# Reshaping a helical minibinder against FlgC

The surface that the binder covered on FlgC, a flagellar biosynthesis protein from an unclassified Nitrospira, was made of helices, with exposed hydrophobic side chains among polar and charged ones. The 75-residue minibinder laid two helices and their connecting loop against it. All structures and outcomes here were computed, and experiments might tell a different story.

Target sequence: MKPIGNQVPHSPDRYVSRQGAIGYLTKSLEAKPDKEPPWRHLMIGAIHSALSGLTAFSRQIEVTAHNVANVNTDGFKKSHVELVSVETGGVLPVVRKDDSAGPTVLRDNGYGPAKVELSNVDLGEEAVNQIIGQRGFEANIQALKTANDMLGSILDIKK

Starting binder: SKAKIKMLKQTLIDLANQKAALERLLSRYYDALPESLRNALEENIAEVEELMEKTEENLPEEEVEEALEEAAESQ

Backbone model:
């Protein structure tokens, strides 16, 4: 009679062997000599993250400037930036066009009224986006300033 | 260390490229932008310049010259 259940009775070893667990624990408890202080790795990551953010918010400012520059360009379609997180711990600015319709007005070009679609740029929205972009840019500037000050202090200590 | 110098050199290259990008944006759109946005861009350029100076203080002069030359060639 075949067993109804075909489940494996148990994982071969659900626990790490005592030797393995002890080795793992003692390895974690051992102080390994580091030729560089641990904070240098955190600082390097902080610099790379801040540069990534600076690039992203600079792109946002660029897109905002481009939209504002075209507020009076008939038929212009604005763009916006979406920030996408990447596995490496940074952000990637993705520019997308907004195809929504702008206002339609009647304009007399000397041959009678003609319908014209204006840009879909909204200066109020662009002002908010400018503030967001500027605040993000400044935050990353401050992060970089802090990282550079820490690097300078360490170099002076060695001398 | 050499790893630290390489990182700082790349940071300086990236900052120089960011400064150049902001300057081109300001130049391209100067007359079309409201004064508040022009002033914000000028302030951002000044902030990047300050960061470049701080980064340069932590690098040997020859590495600074190489970084700035590399950034200028990529523009």
């Amino acid at each position: 009679m075949k067993p109804i259940g075909n489940q494996v009775p148990h994982s071969p070893d659900r626990y790490v062997s005592r030797q393995g667990a002890i080795g793992y624990l003692t390895k974690s408890l051992e102080a390994k000599p580091d030729k560089e202080p641990p904070w240098r790795h955190l600082m390097i990551g902080a610099i790379h993250s801040a540069l990534s953010g600076l690039t992203a918010f600079s792109r946002q400012i660029e897109v905002t400037a481009h939209n504002v520059a075209n507020v009076n360009t008939d038929g212009f379609k604005k763009s916006h930036v979406e920030l996408v997180s990447v596995e490496t711990g940074g952000v990637l600015p993705v520019v997308r066009k907004d195809d929504s319709a702008g206002p339609t007005v009647l304009r007399d070009n000397g041959y009678g009224p003609a319908k014209v679609e204006l840009s879909n740029v909204d200066l109020g929205e662009e002002a908010v986006n400018q503030i967001i972009g500027q605040r993000g840019f400044e935050a990353n500037i401050q992060a970089l300033k802090t990282a550079n000050d820490m690097l300078g202090s360490i170099l002076d200590i060695k001398k | 260390s050499k790893a630290k110098i390489k990182m700082l050199k790349q940071t300086l290259i990236d900052l120089a490229n960011q400064k150049a990008a902001l300057e081109r944006l300001l130049s391209r759109y100067y007359d079309a932008l409201p004064e508040s946005l022009r002033n914000a861009l000028e302030e951002n350029i000044a902030e990047v310049e300050e960061l470049m100076e701080k980064t340069e203080e932590n690098l040997p002069e020859e590495e600074v010259e190489e970084a700035l030359e590399e950034a200028a060639e990529s523009q």

Each variant was compared with the template, meaning the best design up to that point.

## Along the two binder helices

The first variant combined T11I/L25I in the binder's first helix, where T11 had rested on target L51 and L25 on target E62. The pair ranked far better and became the template. I11 lay against target I47, while I25 reached target I61 as well as E62. Added hydrophobic contact may have helped, but the gain could not be assigned to either substitution alone.

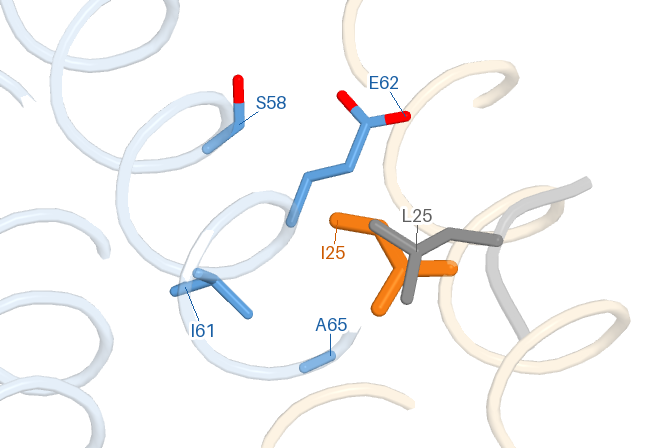
L25I beside target S58, I61, E62 and A65, with the old side chain in gray, the new one in orange and target residues in blue. These views use one predicted model apiece and draw its polar contacts as dashes; the discussion ignores those that don't recur across predictions.

Q18H replaced a glutamine that touched target L54 and hydrogen-bonded to target T55 and S58. It was strongly disfavored by the calculation. Histidine contacted L54 and T55 and bonded to the backbone of target L51, but both original hydrogen bonds disappeared, along with two made by the binder's second helix. The rigid ring may have been awkward to accommodate.

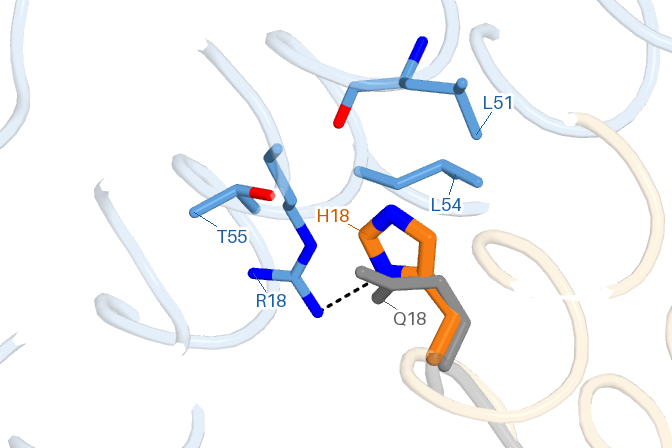
Q18H with target R18, L51, L54 and T55, the old binder overlaid on the new pose.

In the second helix, L51F enlarged the binder's own L51, which leaned on target L144. The variant ranked about the same, so leucine stayed. Phenylalanine spread across target L144, K145, N148 and L155, a reminder that a wider footprint need not bring a better prediction.

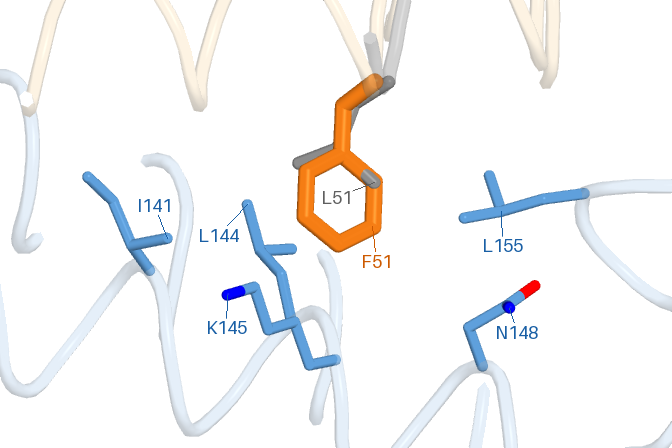
Binder L51F among target I141, L144, K145, N148 and L155.

I25Y put an aromatic ring in place of the isoleucine lying against target I61 and E62. Predicted binding was essentially unchanged, and the template was retained. The binder adopted a different pose, with tyrosine touching target L51 and L54 and hydrogen-bonding to T55 and the L51 backbone. The tie therefore said little about how tyrosine would fit the original site.

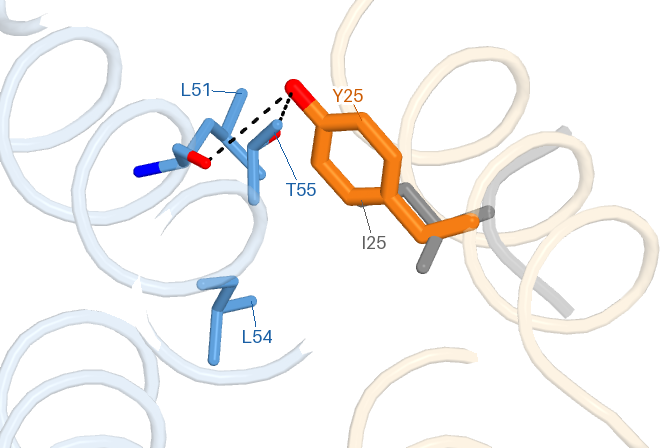
I25Y near target L51, L54 and T55, with the old binder superimposed on the new pose.

Q18S shortened the glutamine that reached target L54, T55 and S58. This substitution was predicted to strengthen binding and joined the template. Serine gave up both hydrogen bonds but sat against target L54 and F137, while binder L15 gained contact with target L51, and binder V48 with target I141. Taken with the histidine result, this suggested that small size mattered more here than those hydrogen bonds, perhaps by letting neighbors settle closer.

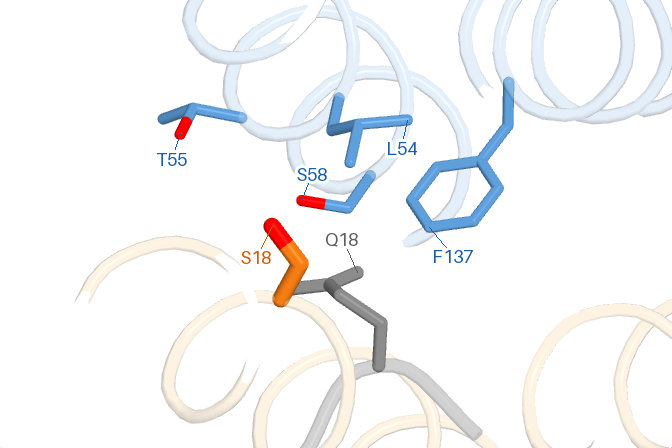
Q18S alongside target L54, T55, S58 and F137.

D14L exchanged an aspartate resting on target L51 for a hydrophobic residue. The calculation showed no real preference, and aspartate was kept. Leucine touched the same partner, so the apparently better chemical match brought no new contact.

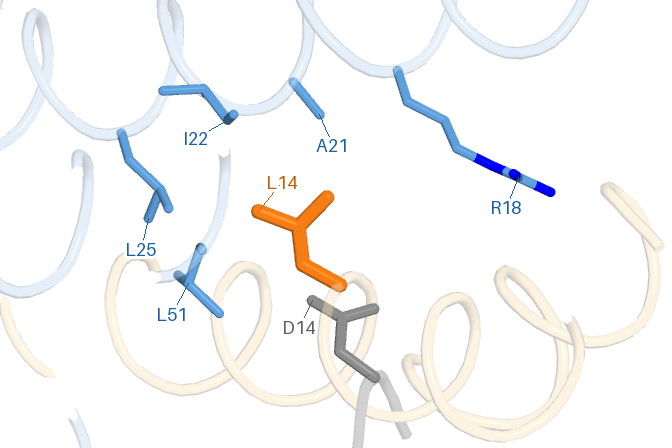
D14L with target R18, A21, I22, L25 and L51.

L22I moved the branch point of a side chain that lay against target F137. The two designs were about level by the score, and leucine remained. Isoleucine kept F137 and added target S58, probably serving equally well because its size and hydrophobicity were alike.

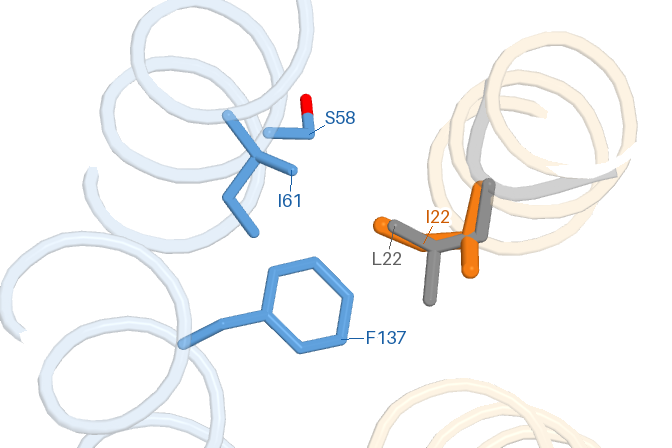
L22I next to target S58, I61 and F137.

## The turn and the middle of the interface

At the end of the first helix, A32K replaced an alanine that nestled against target A65, V68 and A69 and made a backbone hydrogen bond to target Q130. It was predicted to impair binding severely and was dropped. Lysine kept only the A69 contact, and the hydrogen bond from binder N44 to target Q134 also vanished. A long, charged side chain seemed poorly suited to this close, nonpolar approach.

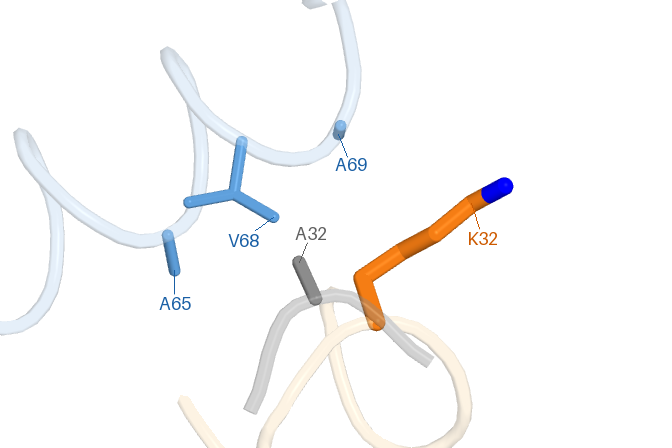
A32K facing target A65, V68 and A69.

A40I added bulk in the second helix, where alanine touched target Q134. The variant ranked far worse. Isoleucine still met only Q134, while binder A32 lost target A65 and binder E47 lost its hydrogen bond to target Q142. Crowding was a possible cause, though the local contacts did not explain so large a penalty.

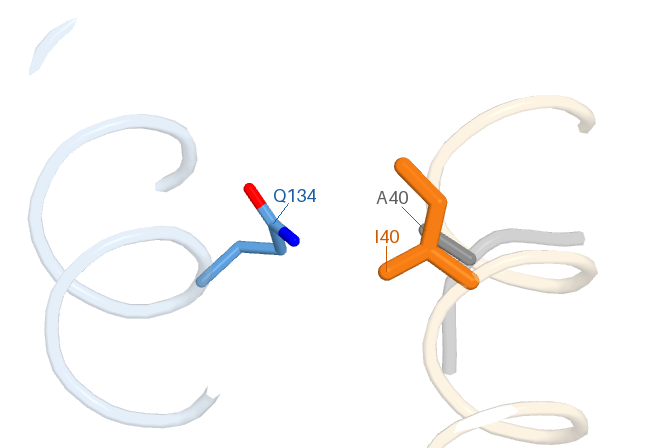
A40I opposite target Q134.

L22F offered target F137 an aromatic neighbor in place of leucine. The result was inferior by the score, leaving the template intact. Phenylalanine touched target S58, I61 and F137, but the pose shifted, and binder L15, S18 and I25 lost their contacts with target L51, L54 and I61, respectively. The ring probably took more room than leucine or isoleucine, at a cost that new polar contacts elsewhere did not repay.

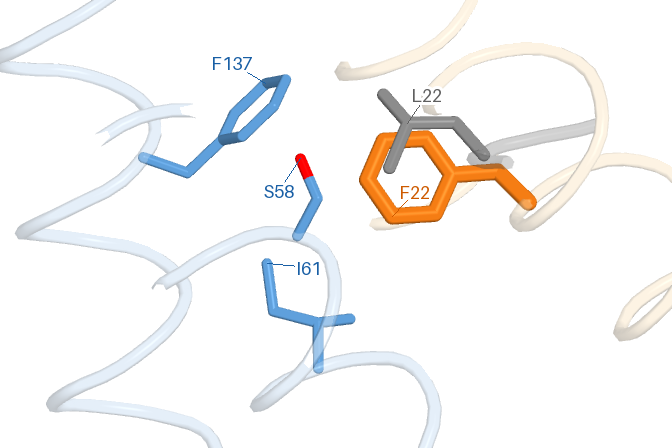
L22F with target S58, I61 and F137.

E47W replaced a glutamate that touched target I141, hydrogen-bonded to Q142 and formed a salt bridge with K145, although it also lay near the like-charged E138. The calculation disfavored this heavily. Tryptophan lay on I141 and K145 but made neither polar interaction, and binder V48 lost I141. Removing a possible repulsion evidently did not make up for the lost interactions or the added bulk.

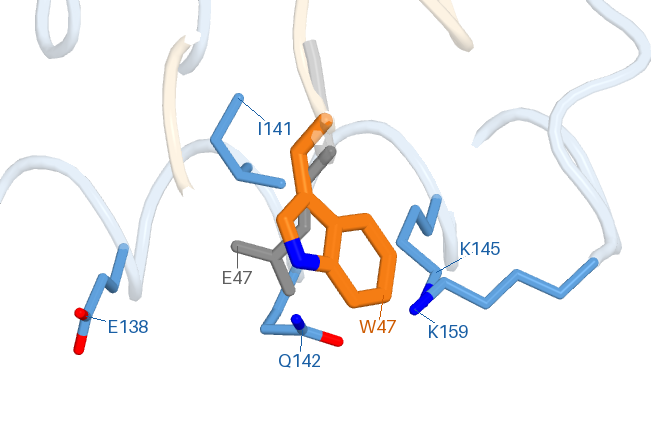
E47W amid target E138, I141, Q142, K145 and K159.

L22D introduced a negative charge where leucine met target F137. It was predicted to weaken binding greatly and was set aside. Aspartate hydrogen-bonded to target S58 and left F137, the pose moved, and binder I25 and A32 lost hydrophobic contacts. Together, the variants at position 22 pointed to a need for a medium-sized aliphatic side chain.

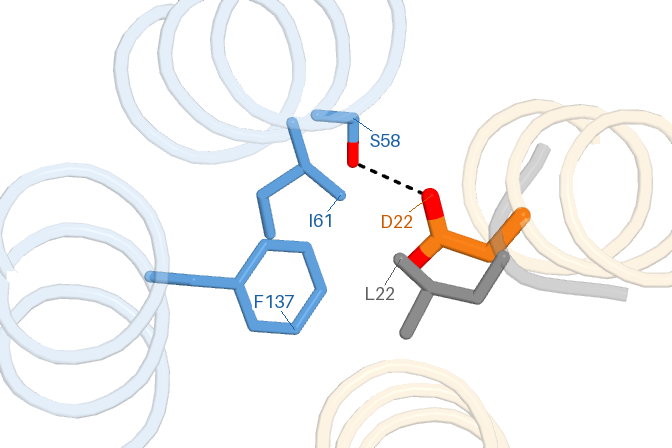
L22D near target S58, I61 and F137.

I25N made the residue against target I61 and E62 polar. It ranked roughly level with the template, which kept isoleucine. Asparagine lost I61, held E62 and bonded to the backbone of target S58, while several hydrophobic contacts appeared elsewhere. Position 25 thus looked tolerant, with different interactions perhaps compensating for one another.

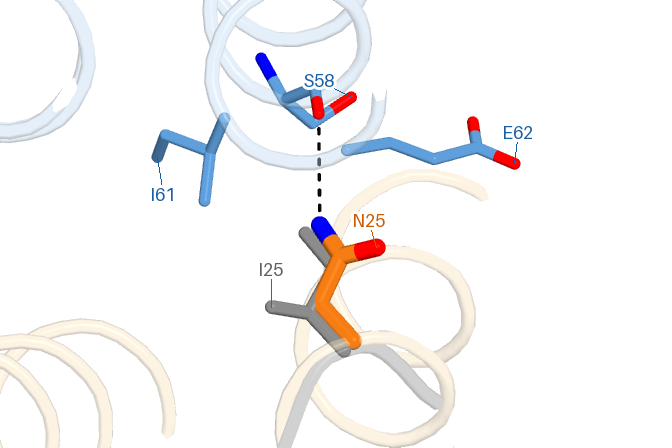
I25N beside target S58, I61 and E62.

L37F enlarged a leucine early in the second helix that contacted target Q130 and Q134. The substitution was predicted to improve binding and was carried forward. The pose shifted, and phenylalanine settled against target I61, T64, A65 and Q130. Binder L33 gained target A65 and V68, and binder M7 gained target L151, although a few other contacts were lost. The ring probably covered a largely nonpolar patch that leucine had not reached in the template.

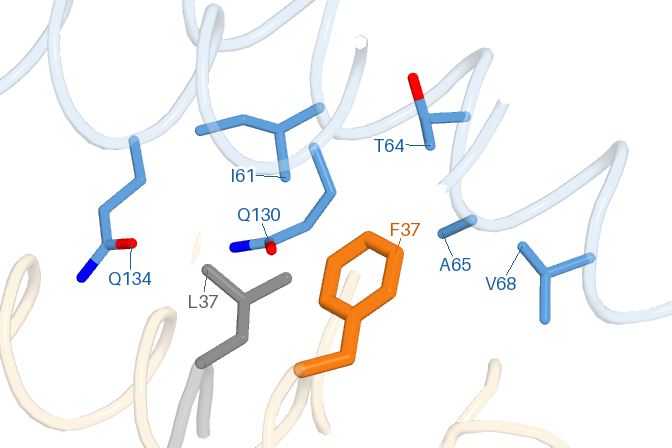
L37F among target I61, T64, A65, V68, Q130 and Q134.

## The N-terminal part of the first helix

A3I altered an alanine that only grazed target R40. The ranking hardly moved, and alanine was retained. Isoleucine made equally scant contact, suggesting that this position lay too far out on the rim to matter.

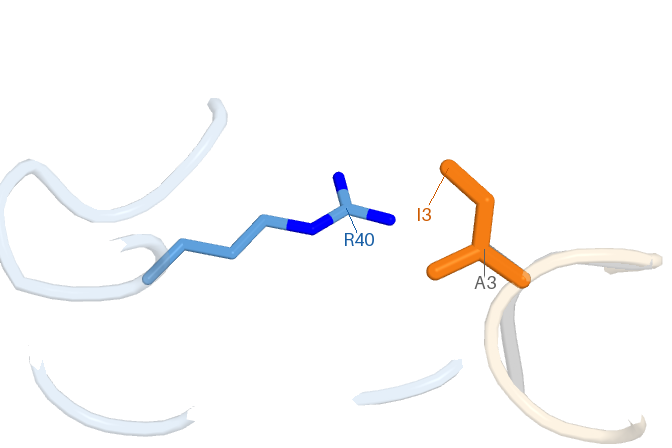
A3I near target R40.

D14F placed an aromatic ring where aspartate touched target L51. The variant was neither favored nor disfavored, so the template stood. Phenylalanine kept the same partner, while contacts elsewhere were both gained and lost. As with leucine, greater hydrophobicity here offered no computed advantage.

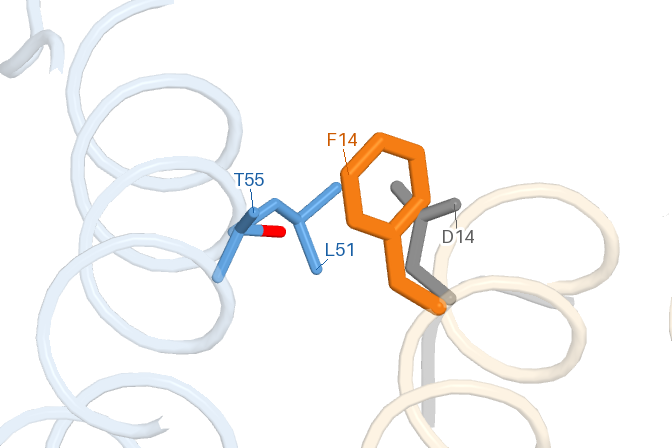
D14F with target L51 and T55.

## The interface as a whole

The best design carried T11I/Q18S/L25I/L37F. It ranked far better than the starting binder, and its interface was predicted with confidence.

Final binder: SKAKIKMLKQILIDLANSKAALERILSRYYDALPESFRNALEENIAEVEELMEKTEENLPEEEVEEALEEAAESQ

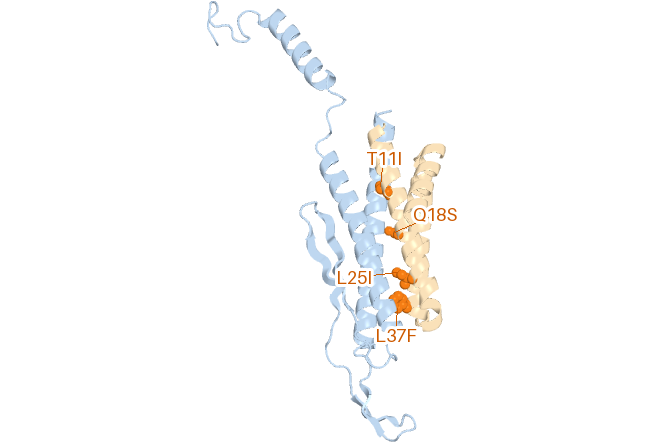
The final complex, with the target in pale blue, the binder in pale orange and side chains that differ from the start as orange spheres.

The predictions favored a hydrophobic core with side chains matched to the available space. Target F137 was central, met by binder S18, L22, N44 and V48. Position 18 did best with a small residue, and position 22 with leucine or isoleucine. Toward the turn, an aromatic ring at 37 covered target I61, T64 and A65, while alanine was preferred to the larger residues tried at 32 and 40. At the other end, binder I11 met target I47 and L144, although its benefit was seen only together with L25I.

Polar contacts bordered this core. Binder E50 and K54 paired with target K145 and D149, and binder Y29 and T55 hydrogen-bonded to target H66 and N148, though none of these binder residues was varied. Binder positions 3, 14, 25 and 51 tolerated the single substitutions tried without gain. The calculations argued against histidine at 18, an aromatic ring or negative charge at 22, lysine at 32, isoleucine at 40 and tryptophan in place of E47. They favored added bulk where it reached uncovered nonpolar surface, as at 37, and compact side chains where the helices seemed to approach closely.